# Reading the interface of a minibinder against a histidine triad protein

The starting design was an 81-residue helical minibinder with no reliably predicted resting place on its target, a bacterial histidine triad nucleotide-binding protein.

Target sequence: MPEDCLFCRIVAGEVPADVVHESGTAVAFRDANPQAPVHVLVVPRRHEPDLATLTRADADAASGVLRAIADVAEAEGVAGGYRIVLNTGASAGQSVFHVHAHVLGGRDLAWPPG

Starting sequence: SALAELTARADKALKKAFDFYRPKIKKAKNKKPMKKKAREVFMAYLQYFLDSQDAKLFSKKELEQIAKDKTAAMDKFLKEQ

All structures and binding outcomes here were computed, not measured. Each design was made from, and compared with, the best one so far, called the incumbent.

## 1. Position 9

With R to A at position 9, the binder's predicted hold on the target loosened. The first helix lost a long, positively charged side chain, but neither version had a dependable placement, so contacts could not explain the result.

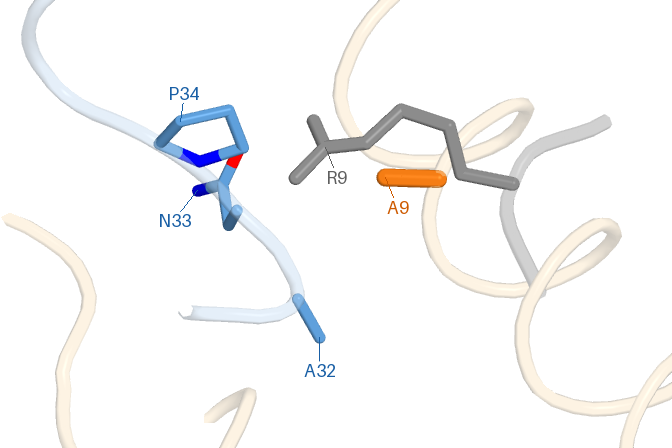
R to A at position 9, with the old side chain gray, the new one orange, and target A32, N33 and P34 blue. Dashes in these pictures mark polar contacts in a single prediction; only those that persist from model to model count as bonds in the text.

## 2. Positions 9, 41 and 48

Bearing R to Y at position 9, V to K at position 41 and Y to V at position 48, the binder was predicted to bind less strongly. Its placement remained uncertain, and the effects of these substitutions in the first two helices could not be separated.

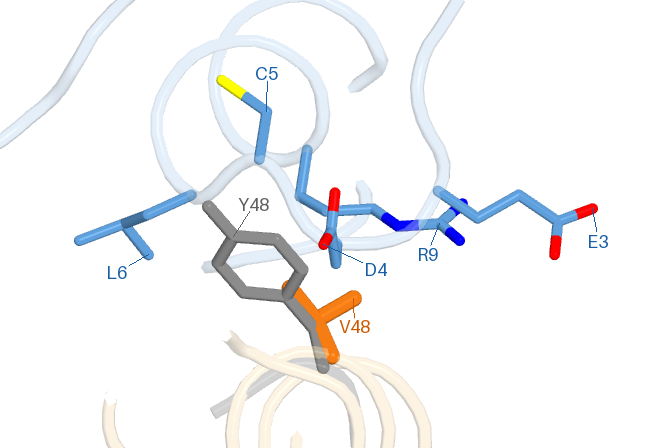
Y to V at position 48 near target D4, L6 and R9, with the old binder laid onto the new pose.

## 3. Position 48

In the variant with Y to K at position 48, the modelled hold was weaker. An aromatic ring on the second helix gave way to a flexible, charged chain. Lost packing surface may have mattered, though there were no trustworthy contacts to check. The starting design remained the incumbent.

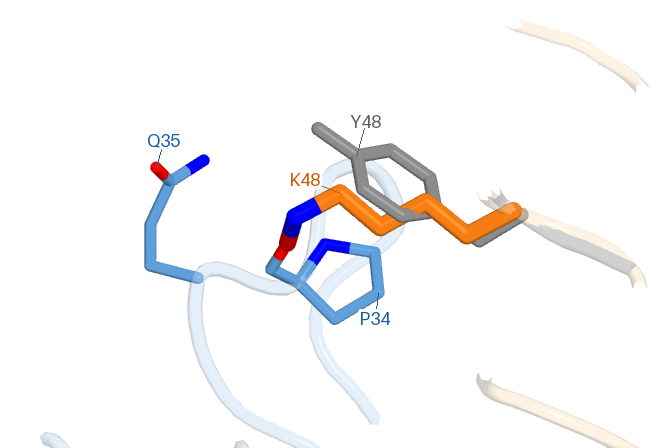
Y to K at position 48 near target P34 and Q35, with the old binder laid onto the new pose.

## 4. Position 41

After V to I at position 41, the predicted interaction benefited. The binder now had a defined placement, with I41 on its second helix resting against target R9, E14 and V15. Isoleucine is one carbon larger than valine and plausibly reached V15 and the hydrocarbon stems of the charged residues better. This design became the incumbent.

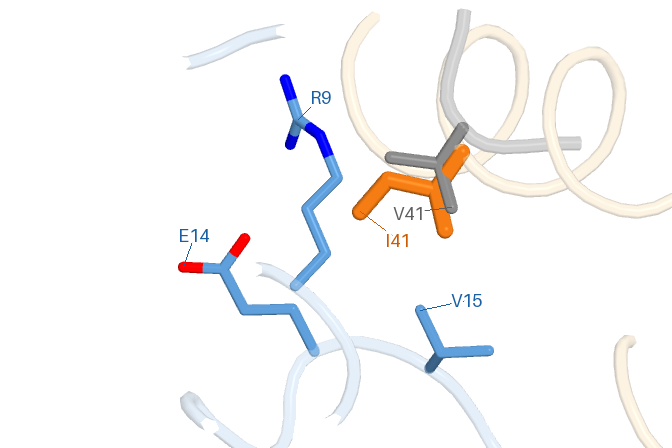
V to I at position 41, with target R9, E14 and V15.

## 5. Position 20

The variant with F to D at position 20 looked, in prediction, like a far worse binder than the incumbent. On the first helix, F20 had covered target E14, V15 and P16; with aspartate, the binder had no clear placement. A short acid probably left that patch uncovered and may have repelled E14.

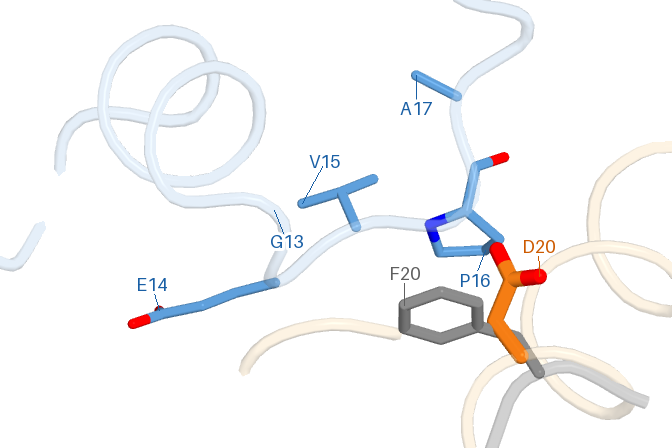
F to D at position 20, laid onto the earlier pose beside target E14, V15 and P16.

## 6. Position 52

With S to Y at position 52, the computed hold loosened. Binder S52, in the loop after the second helix, had hydrogen-bonded to target N33, and the variant could not be placed reliably. A bulky ring may have been hard to accommodate where a small polar group had fitted.

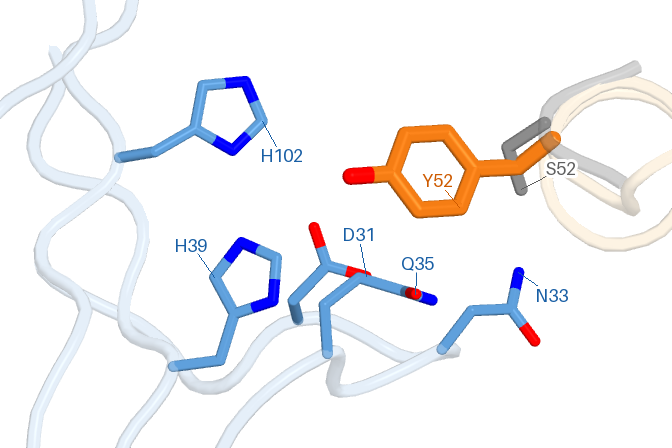
S to Y at position 52, with target D31, N33 and Q35.

## 7. Positions 9, 20 and 45

Bearing R to L at position 9, F to E at position 20 and Y to L at position 45, the binder was expected to bind less strongly. Its R9 had hydrogen-bonded to target N33, F20 had covered target E14 through P16, and Y45 had leaned on target L6 and A32. No dependable arrangement remained. Another acid at position 20 was a plausible cause, but was not isolated.

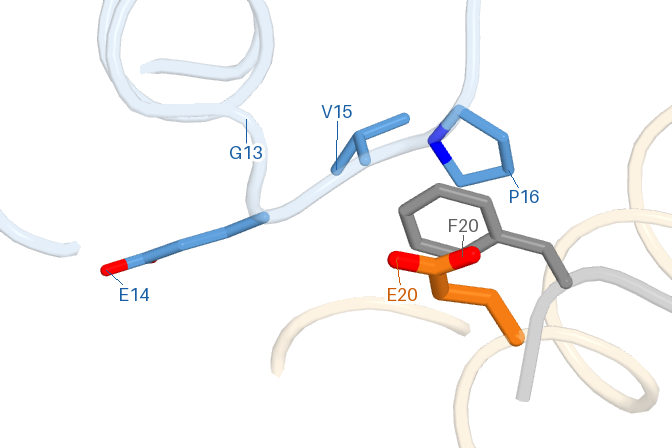
F to E at position 20, with target E14, V15 and P16.

## 8. Position 20

In the variant with F to M at position 20, the predicted hold was essentially unchanged. Methionine kept contact with target V15 and P16, though not E14. Elsewhere, binder A17 met target P16, Y45 met target V15, and S52 gained a backbone hydrogen bond to target N33, while F49 stopped packing against N33. A sizeable hydrophobic side chain apparently sufficed here, even without a ring. The incumbent kept F20.

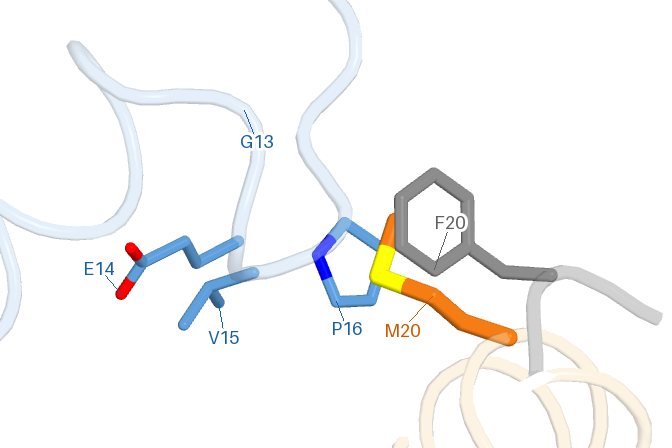
F to M at position 20, with target E14, V15 and P16.

## 9. Positions 9, 48 and 49

After R to T at position 9, Y to M at position 48 and F to Q at position 49, the modelled interaction suffered badly. Binder Y48 had nestled against target L6, F7 and V96, while binder R9 and F49 had engaged target N33. The variant had no settled placement. Removing neighbouring aromatic rings may have stripped away too much packing, although no single substitution could be blamed.

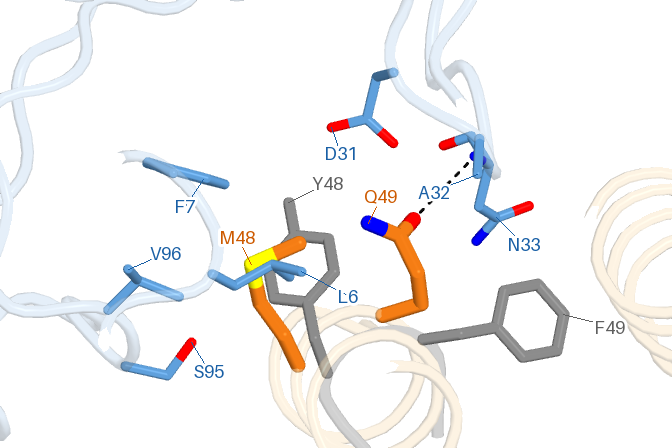
Y to M at position 48 and F to Q at position 49, with target L6, F7, N33 and V96.

## 10. Position 41

The variant with I to H at position 41 was predicted to be a far worse binder than the incumbent. Packing against target R9, E14 and V15 gave way to an uncertain placement. Histidine's flat, polar ring was probably a poor replacement for a branched hydrocarbon.

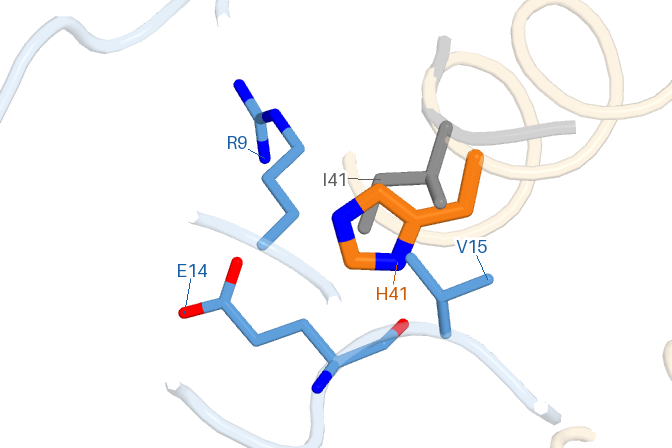
I to H at position 41, laid onto the earlier pose beside target R9, E14 and V15.

## 11. Position 53

With Q to K at position 53, the predicted hold loosened. On the third helix, Q53 had hydrogen-bonded to target N33; with lysine, the binder's position became unclear. Glutamine can both donate and accept hydrogen bonds, which may have suited asparagine better than lysine's donor-only amine.

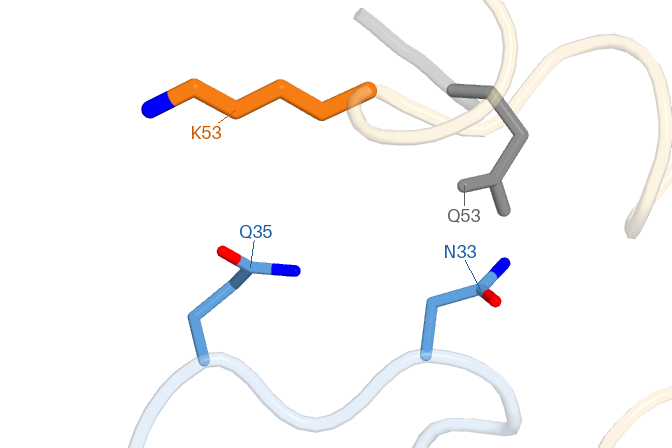
Q to K at position 53, laid onto the earlier pose beside target N33 and Q35.

## 12. Positions 21, 45 and 48

Bearing Y to K at position 21, Y to L at position 45 and Y to H at position 48, the binder was predicted to bind much less strongly. Y21 had touched target P16 and hydrogen-bonded to the backbone of target E14. Between them, Y45 and Y48 had covered target L6, F7, A32 and V96. No reliable placement survived, perhaps because both helices lost packing at once.

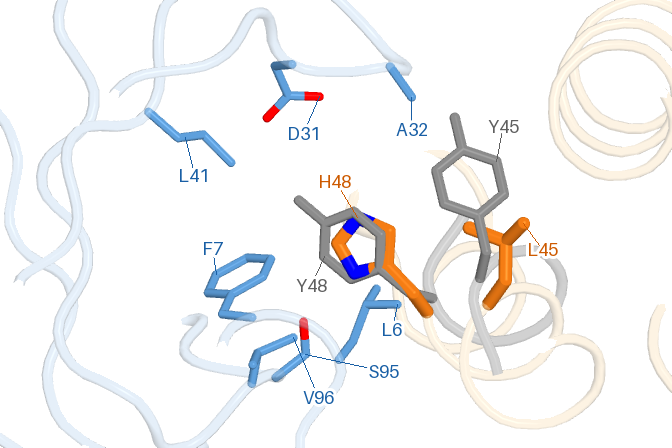
Y to H at position 48 and Y to L at position 45, with target L6, F7, A32 and V96.

## 13. Position 49

In the variant with F to D at position 49, the computed hold was weaker. F49 had lain against target N33 and made a backbone hydrogen bond to it, whereas the variant docked uncertainly. Aspartate has the same backbone groups, so the lost ring or added charge was the likelier cause.

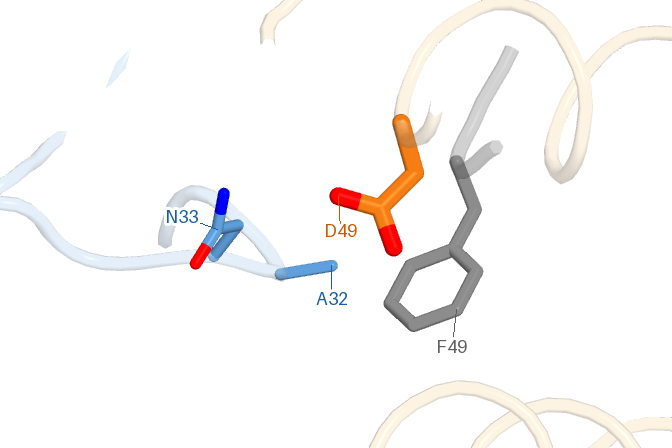
F to D at position 49, with target A32 and N33.

## 14. Position 6

After L to F at position 6, the predicted interaction benefited greatly. Neither side chain made steady contact with the target. Elsewhere, however, binder R9 gained packing against target N33, and Y45 gained contact with target V15 and a hydrogen bond to the backbone of target P16. The larger residue on the first helix may have acted indirectly, adjusting how the helices sat together. F6 joined I41 in the new incumbent.

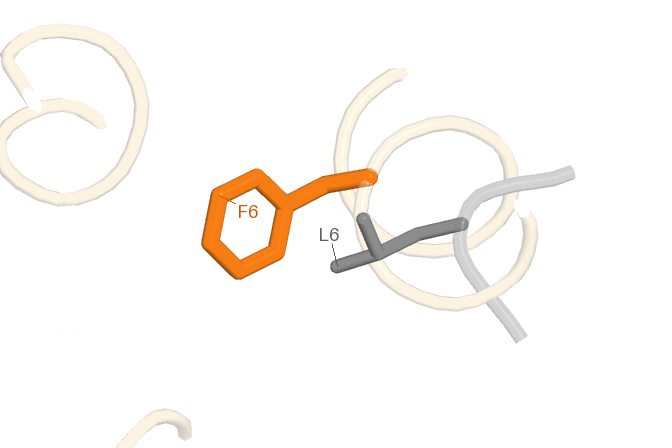
L to F at position 6, with no target residue close enough to draw.

## 15. Positions 16, 17 and 54

The variant with K to I at position 16, A to Y at position 17 and D to L at position 54 looked, as modelled, like a far worse binder. K16 and A17 had only grazed target P16, while D54 had hydrogen-bonded to target N33 and Q35. The placement became unreliable. Crowding by tyrosine or the loss of polar bonds with leucine could each have contributed.

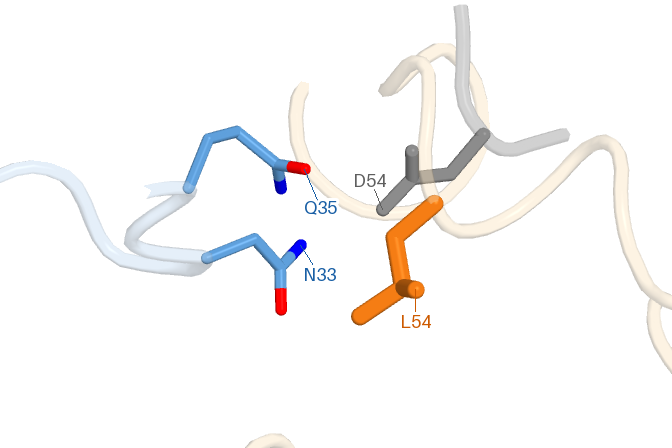
D to L at position 54, with target N33 and Q35.

## 16. Position 21

With Y to H at position 21, the predicted hold was about the same. Tyrosine's hydrogen bond to the backbone of target E14 gave way to a glancing contact. Binder F20 gained packing against target V15, while binder K37 lost its packing against E14. The hydrogen bond seemed dispensable or compensated for, and the incumbent kept Y21.

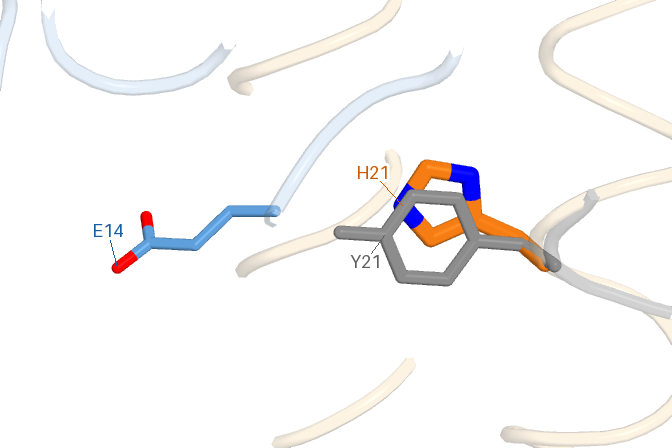
Y to H at position 21, with target E14.

## 17. Position 44

Bearing A to L at position 44, the binder was predicted to bind more strongly. Alanine had scarcely reached target L6, whereas leucine settled against both D4 and L6. The longer hydrophobic chain probably filled spare room beside the second helix. L44 was carried forward with F6 and I41.

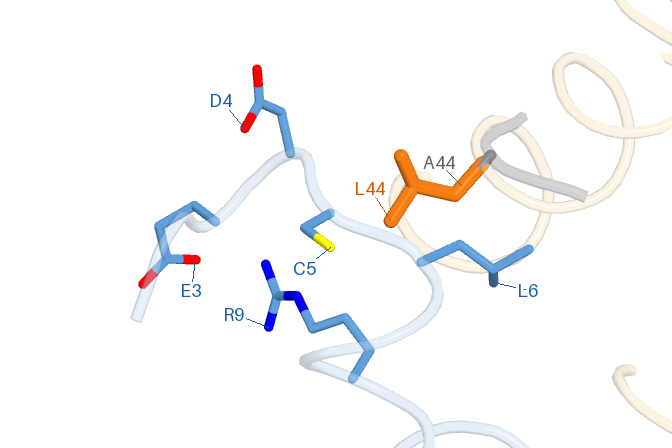
A to L at position 44, with target D4 and L6.

## 18. Position 44

In the variant with L to Y at position 44, the modelled hold was much weaker. Tyrosine kept contact with target D4, reached target R9 and hydrogen-bonded to the backbone of target E3, but no longer packed against target L6. Binder K37 also lost its packing and salt bridge with target E14. Those losses apparently outweighed the new contacts, and leucine stayed.

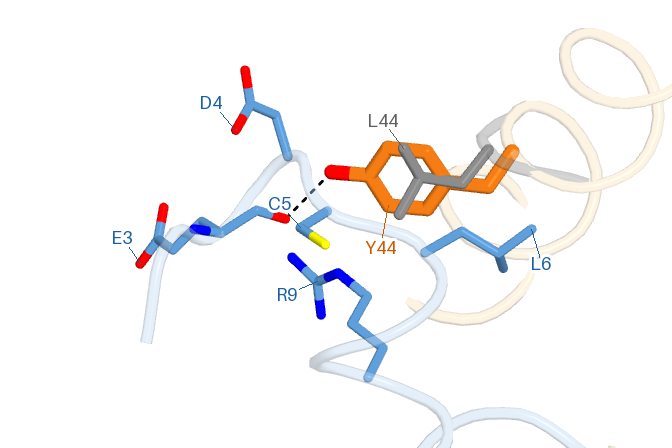
L to Y at position 44, with target E3, D4, L6 and R9.

## 19. Positions 9, 45 and 54

After R to A at position 9, Y to I at position 45 and D to Q at position 54, the predicted interaction benefited greatly. A9 still touched target N33, without arginine's hydrogen bond or its contact with target P34. I45 kept target V15 but gave up target L6 and the bond to the P16 backbone. Q54 rested against target Q35, where aspartate had hydrogen-bonded to N33 and Q35.

This design became the incumbent, though the sparser contacts did not explain why. Smaller or uncharged side chains may have cost less to bury, but none could be credited alone. Alanine at position 9 had fared worse in the starting design, so its effect may have depended on its surroundings.

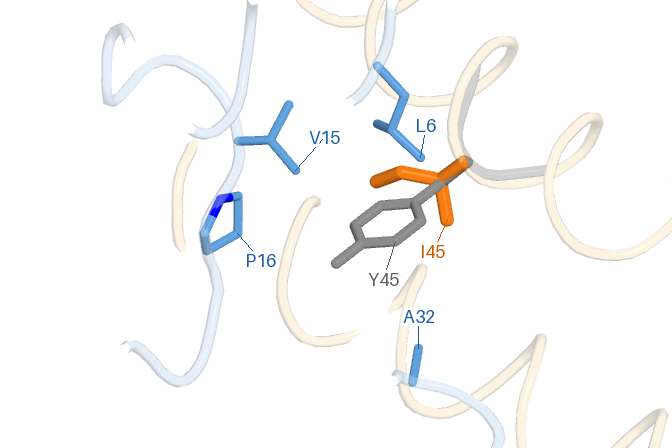
Y to I at position 45, with target L6, V15, P16 and A32.

## The final design

Design 19 ranked best overall: SALAEFTAAADKALKKAFDFYRPKIKKAKNKKPMKKKAREIFMLILQYFLDSQQAKLFSKKELEQIAKDKTAAMDKFLKEQ

It carried F6, A9, I41, L44, I45 and Q54, had a confidently modelled interface, and was predicted to bind far better than the start.

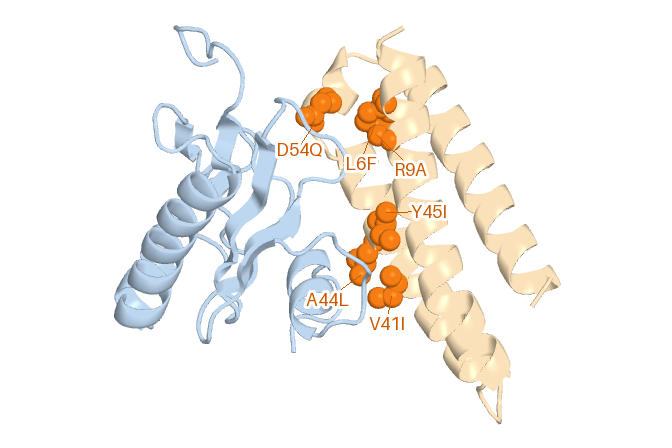
The final complex, with the target pale blue, the binder pale orange, and side chains that differ from the start as orange spheres.

## What this target wants from a binder

The predictions favored a largely hydrophobic face on the second helix: I41 against target R9 and V15, L44 against target D4 and L6, and I45 against target V15. Aromatic residues continued that face. Y48 lay against target L6, F7 and V96 and hydrogen-bonded to D31, while F49 covered target A32 and N33.

On the first helix, they favored phenylalanine or methionine at position 20, over target P16, and phenylalanine at position 6, away from direct contact. Position 21 tolerated tyrosine or histidine. Complementary charges accompanied the packing, with binder K37 and E40 forming salt bridges to target E14 and R9, although neither position was varied. Near the target's loops, the best design kept small residues at positions 9 and 52 and glutamines at 53 and 54.

The predictions argued against aspartate at 20 or 49, lysine at 48 or 53, histidine at 41, and tyrosine at 44 or 52. They favored fit over sheer size or added hydrogen bonds, most clearly at position 44, where leucine outranked both alanine and tyrosine.